Side-chain choices in a minibinder against CusF

The target is the bacterial copper and silver efflux protein CusF: MQFTHTLLKALAIACISAAALAQTALPYTDGEVRKVDLSAQKITLKHGEIKNLEMPPMSMVFQVKNPALLEKIKAGDKVKFTAEQIGSALVVTDIQPAP

The starting design is a helical minibinder of 94 residues: NNMSEEEAEEAEEEKEVVELLIKMIEEKKAELKKYLKEKDKAELEKAMNAAGFVMRPAYEVLPAAKNPENIRKLRKKMEELKDLINEAAEEQIQ

Backbone model:
């Protein structure tokens, strides 16, 4: 049985894209804060496309490594942020109020 | 060595990938609907994020797909799942 070029290309592109994005500065994504959970260090964001994760616009729950970032952030805020995947978790690495 | 034979193999592979993605999407939709109905916020959060991760391979395959019916079907299912993810996020706020 021979795999088709389309399937192999799709898998290879996915692997290459993830590796290439991990080696560059993380792009900022626009979003809106839906919920801040300080005790769990989590934030729910309605976000635009996250290019480095190849995620379309949707709402997701992110972990936050630096809880100080959440001190200026509240539900309803428009923000720009960077994120990465660590294991099975989505992690916000930087977040600031949008201009 | 026929161009239509190679095209048939690629079309079959695309169909198999798209059908697999749709199956995965439908499974995540069912999980989201279940936990939305049960109001189990912890399980809903897990199901929401798991559904979001299914969108990644679908997002990679959609622009590479060539068959218009596969594109239409996959895009429709992705929009349905995205709507449920957003509904789950709204429930988490309540």
């Amino acid at each position: 049985m021979q795999f088709t070029h389309t399937l192999l290309k799709a898998l290879a592109i996915a692997c290459i894209s993830a590796a290439a994005l991990a080696q560059t500065a993380l792009p900022y994504t626009d979003g809106e804060v839906r919920k801040v959970d300080l005790s769990a260090q989590k934030i729910t964001l309605k976000h635009g496309e996250i290019k480095n994760l190849e995620m379309p616009p949707m709402s997701m729950v992110f972990q936050v490594k630096n809880p100080a970032l959440l001190e200026k952030i509240k539900a309803g805020d428009k923000v720009k942020f960077t994120a990465e995947q660590i294991g099975s978790a989505l992690v916000v690495t930087d977040i600031q109020p949008a201009p | 060595n026929n161009m239509s034979e190679e095209e048939a193999e690629e079309a079959e592979e695309e169909k198999e990938v798209v059908e697999l993605l749709i199956k995965m999407i439908e499974e995540k939709k069912a999980e989201l609907k279940k936990y939305l109905k049960e109001k189990d916020k912890a399980e809903l959060e897990k199901a929401m994020n798991a559904a979001g991760f299914v969108m990644r391979p679908a997002y990679e395959v959609l622009p590479a797909a060539k068959n218009p019916e596969n594109i239409r079907k996959l895009r429709k299912k992705m929009e349905e799942l995205k709507d449920l993810i957003n509904e789950a996020a709204e429930e988490q706020i309540q």

The site on CusF includes the loop from Glu54 to Pro57, the strand from Met58 to Val61 and a patch around Gln85, Ser88 and Leu90, along with the charged Arg34, Lys42 and Glu49. The binder meets it mainly with helices 2 and 3. All structures and effects on binding here are computed, so they are plausible guesses rather than measurements. Every edit is to the binder, and each design is built on and compared with the best so far, called the template.

1. Met48, in helix 2, rests against target Met60 and Val61. Would the Met48Gln variant be a stronger or a weaker candidate for binding? Neither; it is predicted to be about equivalent, and methionine stays. Glutamine still touches target Met60 and exchanges the Val61 contact for a hydrogen bond to the Ser59 backbone. Binder Ala89 also settles against that serine, while binder Asn86 loses its bond to the serine's side chain. The gains and losses may cancel.

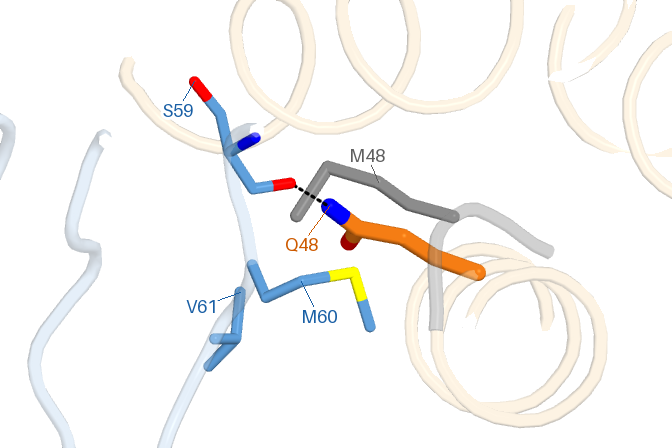
Met48Gln, with the old side chain in gray, the new one in orange and target Ser59, Met60 and Val61 in blue. In every panel, a dashed line is a polar contact in that particular model; only those that persist from model to model count as bonds in the text.

2. Asn86, in helix 3, hydrogen-bonds to the backbone and side chain of target Ser59. How does Asn86Arg stack up against the template? Behind it in predicted binding, so it is dropped. The variant cannot be placed reliably on the target, leaving its contacts unknown. Arginine may be too long for the spot.

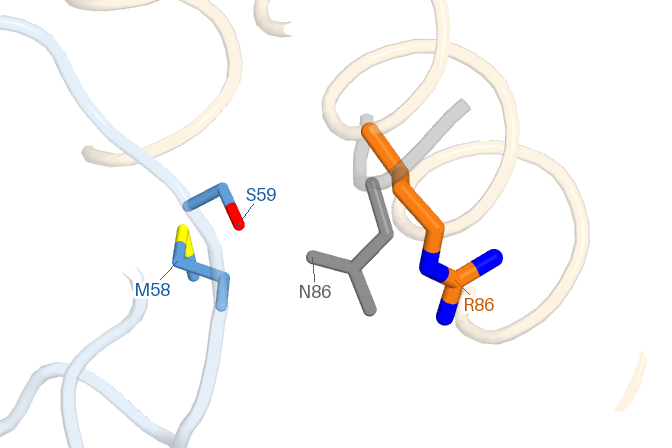
Asn86Arg beside target Met58 and Ser59.

3. Arg56, in helix 2, lies against target Met55 and hydrogen-bonds to target Gln85 and the Leu53 backbone. Would Arg56Met be a gain or a loss for binding? A predicted gain, and this becomes the template. Methionine gives up the hydrogen bonds and nestles against target Leu53 and Met55. Binder Phe53 now reaches target Ser88, and binder Tyr59 reaches target Met55. This greasy patch probably suits a nonpolar neighbour better than a charge that must shed water.

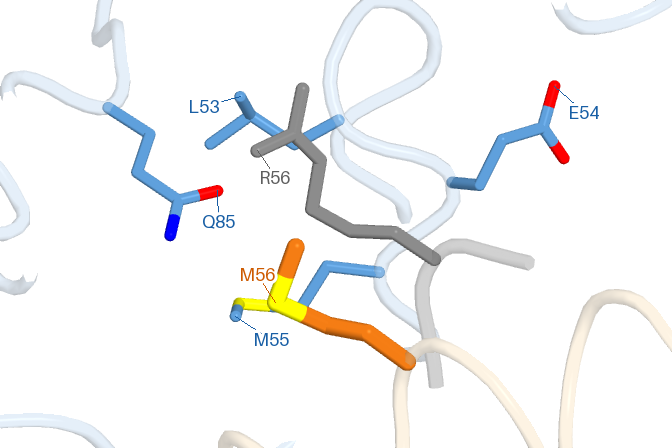
Arg56Met among target Leu53, Glu54, Met55 and Gln85.

4. Binder Asn86 still has its hydrogen bonds to target Ser59. Which binds more strongly, Asn86Leu or the template? The template, by prediction, so asparagine stays. Leucine only grazes the serine, and the binder shifts on the target. Leucine is close to asparagine in size, which suggests that the missing polar group is the trouble.

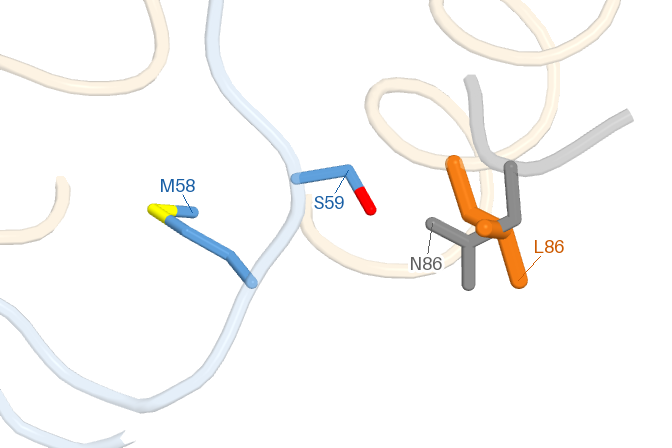
Asn86Leu beside target Met58 and Ser59.

5. Glu90, in helix 3, forms a salt bridge with target Arg34. With Glu90Gln, is binding tightened or loosened? Loosened, by the look of the prediction, and the edit is set aside. The modelled complex is too uncertain to read for contacts. Glutamine keeps the shape of glutamate without its charge, so attraction to the arginine likely matters.

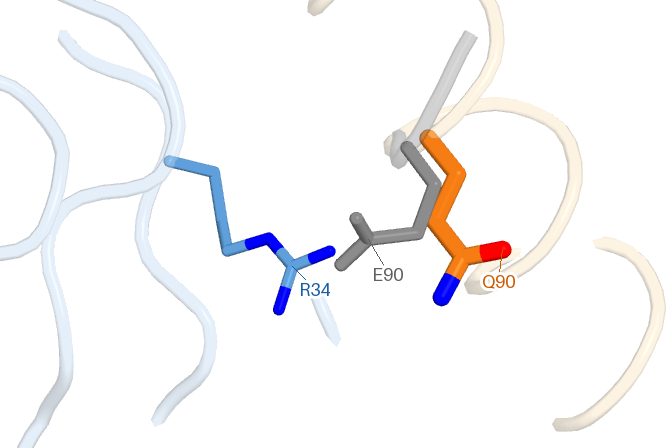
Glu90Gln with target Arg34.

6. Ile93, near the end of helix 3, leans on target Arg34. How does Ile93Glu affect the thermodynamic favourability of binding? It is computed to go down, and isoleucine remains. Glutamate could in principle pair with the arginine, but no dependable arrangement emerges. Nonpolar contact may be worth more here than another acid beside binder Glu90.

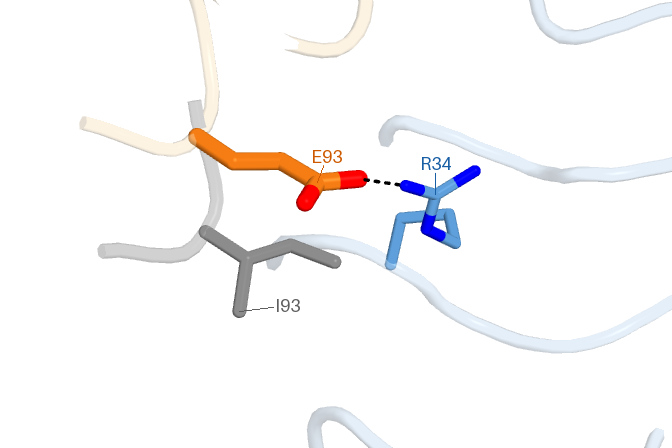
Ile93Glu with target Arg34.

7. Ala89, in helix 3, just brushes target Thr44 and Ser59. Would Ala89Ser make a stronger or a weaker candidate? Neither, it seems; predicted binding is about the same, and alanine stays. Serine makes equally faint contact. Elsewhere, binder Ile93 picks up target Thr44, and binder Asn86 loses its bond to the side chain of target Ser59. The added hydroxyl appears to fit without finding a partner.

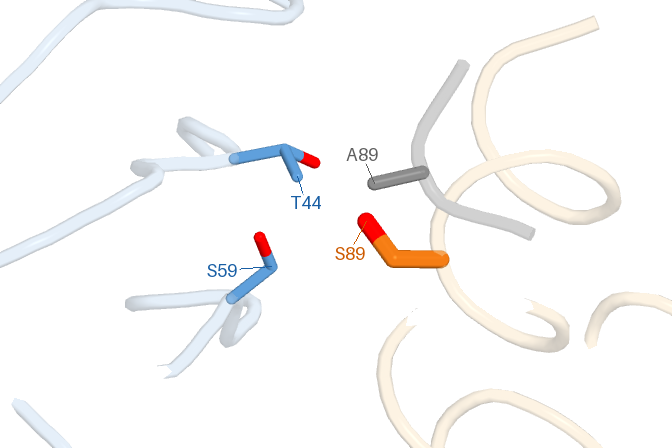
Ala89Ser near target Thr44 and Ser59.

8. Phe53, in helix 2, spreads over target Gln85, Ser88 and Leu90. How does Phe53Ile compare with the template? Far ahead in predicted binding, and it is carried forward. Isoleucine keeps only the Ser88 contact, while binder Lys82 comes against target Met58. Binder Asn49 draws away from target Met60, and binder Asn86 keeps only its bond to the backbone of target Ser59. These contacts hardly explain so large a gain; perhaps the smaller side chain lets the helices seat better.

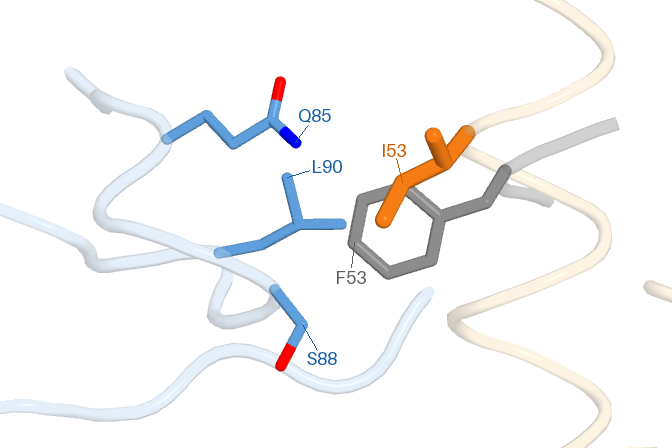
Phe53Ile facing target Gln85, Ser88 and Leu90.

9. Glu60, in helix 2, sits just within reach of target Glu54. Would Glu60Ala be a gain or a loss? A gain in modelled binding, giving a new template. Alanine has only glancing contact with target Ala10, Ala14 and Glu54, and binder Val61 now meets target Leu11. The likely benefit is relief from repulsion between neighbouring negative charges.

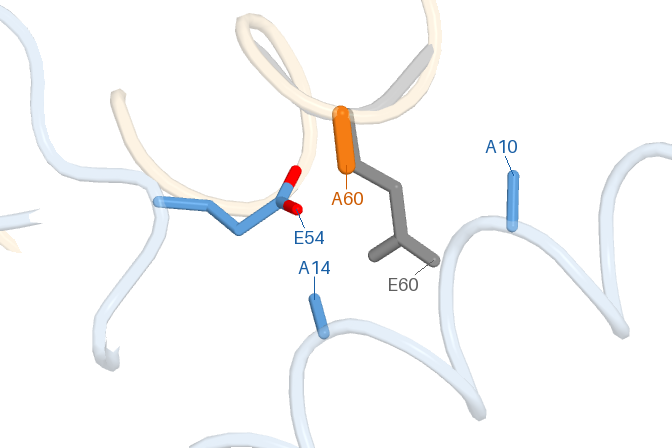
Glu60Ala with target Ala10, Ala14 and Glu54, the old binder laid onto the new pose.

10. Binder Met48 now rests on target Met60 alone. Which binds more strongly in this setting, Met48Gln or the template? Neither; they are again predicted to be about equivalent, and the template stands. Glutamine holds that contact and bonds to the backbone of target Ser59, while binder Val17 and Val61 leave target Leu7 and Leu11. The new bond may only repay the cost of taking an amide out of water.

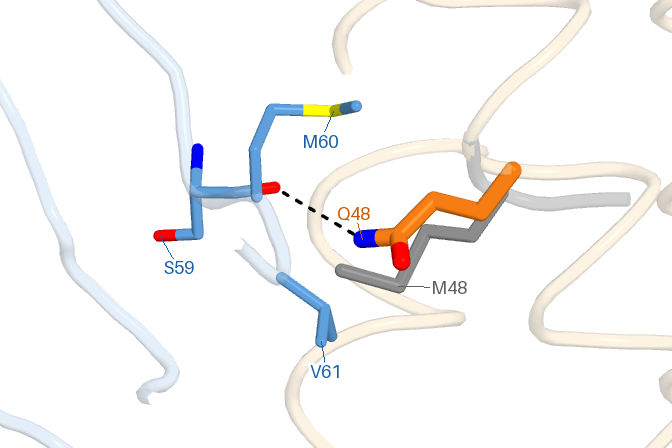
Met48Gln alongside target Ser59, Met60 and Val61.

11. Gln92, in helix 3, hydrogen-bonds through its backbone to target Lys35. Does Gln92Leu tighten or loosen binding? Seemingly neither in the prediction, so it is not kept. Leucine makes the same bond, although binder Glu10 loses touch with target Phe3. A contact made by the backbone probably depends little on the side chain.

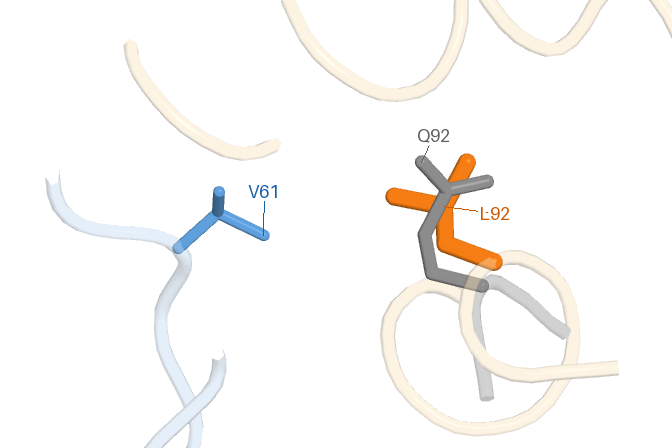
Gln92Leu shown with target Val61.

12. Glu13 in helix 1 touches target Thr4, Ala64 in helix 2 skims target Leu7 and Ala10, and binder Asn86 bonds to the backbone of target Ser59. How do Glu13Tyr, Ala64Met and Asn86Leu together affect the favourability of binding? It is predicted to fall, and none is kept. The tyrosine and methionine find no lasting partner, leucine scarcely reaches the serine, and binder Lys82 and Ile85 come off target Met58. Asn86Leu is a plausible cause given design 4, but the other edits may contribute.

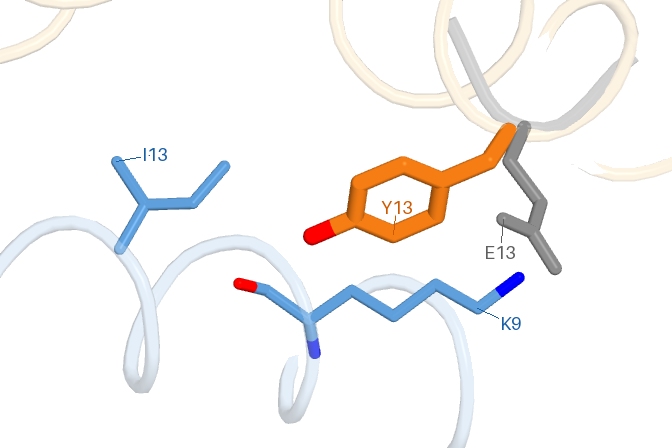
Glu13Tyr with target Lys9 and Ile13, the old binder laid onto the new pose.

13. Binder Ile53 sits against target Ser88. Would Ile53Tyr be a stronger or a weaker candidate? Far weaker, the prediction says, so isoleucine stays. Tyrosine covers target Gln85, Ser88 and Leu90 and hydrogen-bonds to the target backbone at Ser88 and Ala89, while contacts with target Leu7 and Leu11 disappear. Taken with phenylalanine, this suggests that a bulky ring here compromises the overall fit, however rich its local contacts look.

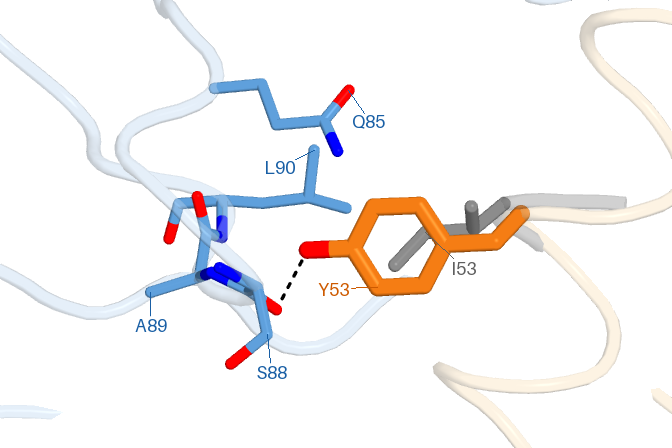
Ile53Tyr facing target Gln85, Ser88, Ala89 and Leu90.

14. Lys82, in helix 3, lies along target Met58 and hydrogen-bonds to the backbone of target Pro57. How does Lys82Phe stack up against the template? Behind it in computed binding, and lysine remains. Phenylalanine still touches the methionine but cannot donate the bond, and contacts with target Phe3, Leu7 and Leu11 go too. Lysine probably suits the spot by combining a hydrocarbon stem with a polar tip.

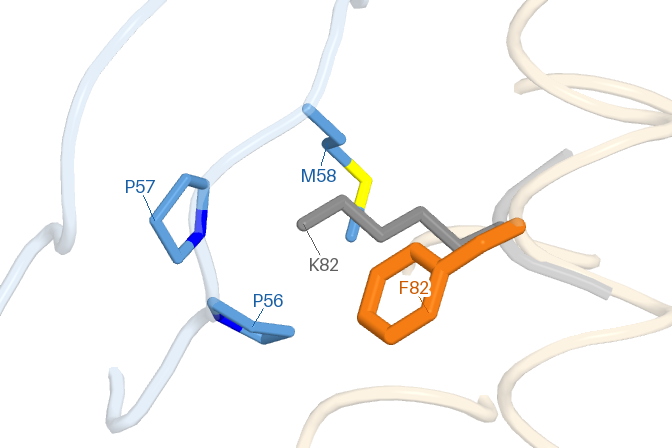
Lys82Phe beside target Pro56, Pro57 and Met58.

15. In helix 1, Glu9 grazes target Phe3 and Glu14 rests on target Leu7, while binder Ile53 meets target Ser88. Would Glu9Ala, Glu14Trp and Ile53Thr together be a gain or a loss? A predicted loss, so the template holds. Neither alanine nor tryptophan keeps a stable contact, threonine only brushes target Gln85, and other contacts with target Phe3, Leu7 and Leu11 lapse. Threonine may be too small or polar, but its effect is not isolated.

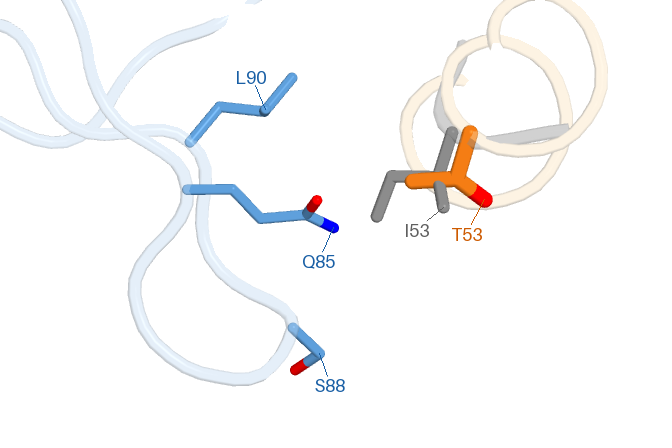
Ile53Thr facing target Gln85, Ser88 and Leu90.

16. Binder Glu13 touches target Thr4, Val61 in helix 2 touches target Leu11, and binder Glu90 pairs with target Arg34. With Glu13Leu, Val61Trp and Glu90Phe, is binding tightened or loosened? Greatly loosened, as modelled, and the set is dropped. Leucine meets target His5, but neither aromatic residue settles on the target. Binder Ala60 closes on target Glu54, while target Phe3 and Leu7 lose contacts. The missing salt bridge likely explains part of the decline, as in design 5.

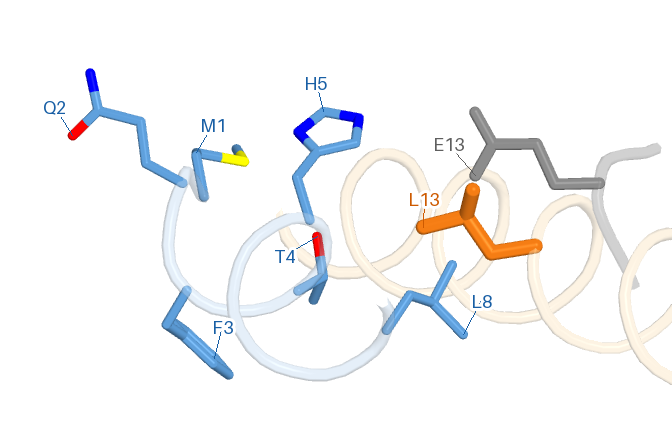
Glu13Leu with target Met1 through His5 and Leu8.

17. Tyr59, in helix 2, hydrogen-bonds to target Glu49 and lies against target Glu49, Glu54, Met55 and Pro56. What does Tyr59Ile do to the favourability of binding? It is expected to drop sharply, so tyrosine stays. Isoleucine retains only the Glu54 contact, and binder Lys82 loses its hold on target Pro57 and Met58. The ring and its hydroxyl seem to anchor the binder on these loops.

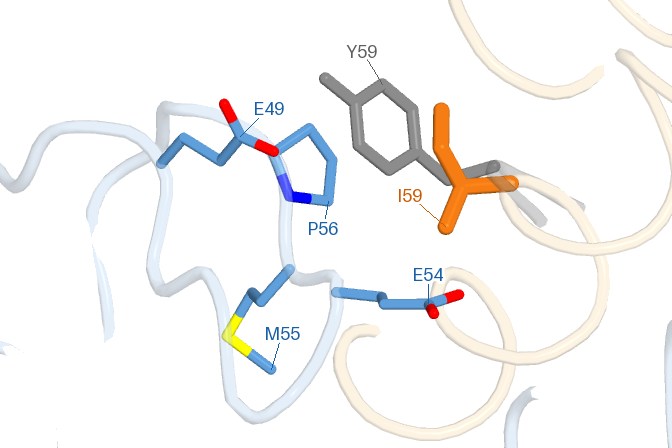
Tyr59Ile among target Glu49, Glu54, Met55 and Pro56.

18. In helix 2, Met48 rests on target Met60, Asn49 skims target Met60 and Val61, and Pro63 has no consistent partner. Would Met48His, Asn49His and Pro63Lys together make a stronger or a weaker candidate? Stronger, by prediction, and all are carried forward. His48 keeps the methionine contact and bonds to the backbone of target Ser59. His49 bonds to the backbone of target Ser88 and, like binder Ile53, now touches target Leu90. Lys63 forms salt bridges with target Glu49 and Glu54. Binder Glu10 and Glu45 lose some packing. Glutamine at 48 made similar contacts without benefit, which hints at the other edits, but none can be credited alone.

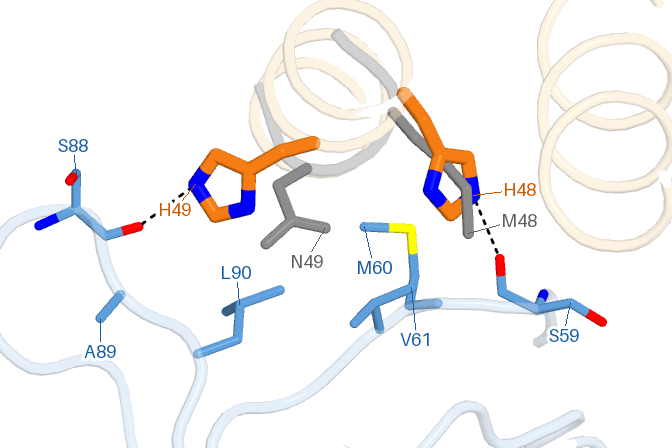
Met48His and Asn49His with target Ser59 to Val61 and Ser88 to Leu90.

19. Binder Ala60 sits against target Glu54, binder Lys82 engages target Pro57 and Met58, and binder Ala89 rests on target Ser59. How does a design with Ala60Asn, Lys82Tyr and Ala89His compare with the template? Far behind in predicted binding, and it is not kept. Its placement is too doubtful to show contacts. Crowding where the alanines sat and loss of the lysine's hydrogen bond are both possible causes.

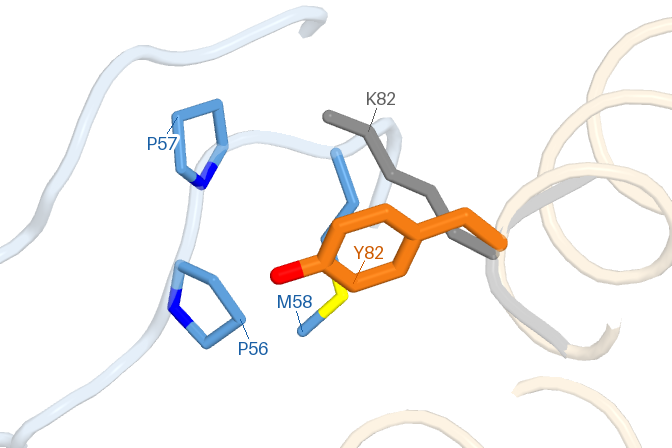
Lys82Tyr with target Pro56, Pro57 and Met58, the variant laid onto the template's pose.

The best overall is design 18, which carries Met48His, Asn49His, Phe53Ile, Arg56Met, Glu60Ala and Pro63Lys and is predicted to bind far better than the start: NNMSEEEAEEAEEEKEVVELLIKMIEEKKAELKKYLKEKDKAELEKAHHAAGIVMMPAYAVLKAAKNPENIRKLRKKMEELKDLINEAAEEQIQ

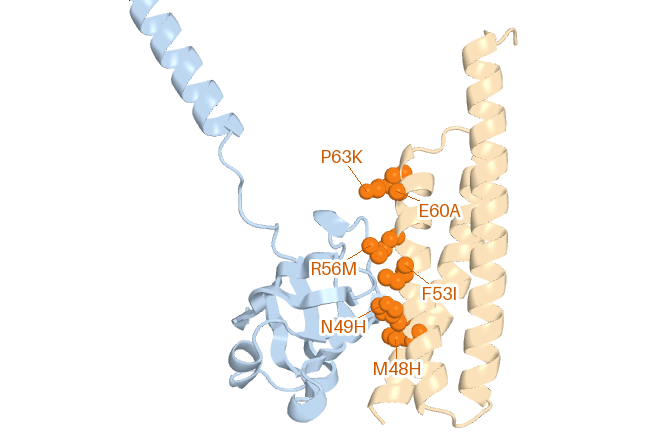
The whole final complex, with CusF in pale blue, the binder in pale orange and side chains that differ from the start as orange spheres.

What does CusF want from a binder? On helix 2, the predictions favor tyrosine at 59 against the target loops, nonpolar methionine at 56 against target Leu53 and Met55, and a medium-sized aliphatic residue at 53. Binder Met55, never varied, covers target Pro56 and Met58. Near target Glu49 and Glu54, they favor a small neutral residue at 60. Lysine at 63 and histidines at 48 and 49 are favored as a set.

On helix 3, the predictions favor hydrogen bonds to the target backbone from Lys82 and Asn86, with an acid at 90 and a nonpolar residue at 93 to meet target Arg34. Alanine and serine serve about equally at 89, as do glutamine and leucine at 92. The predictions weigh against an aromatic ring at 53 or 82, arginine at 56, an acid at 60 or 93, and giving up the tyrosine at 59, the amide at 86 or the charge at 90.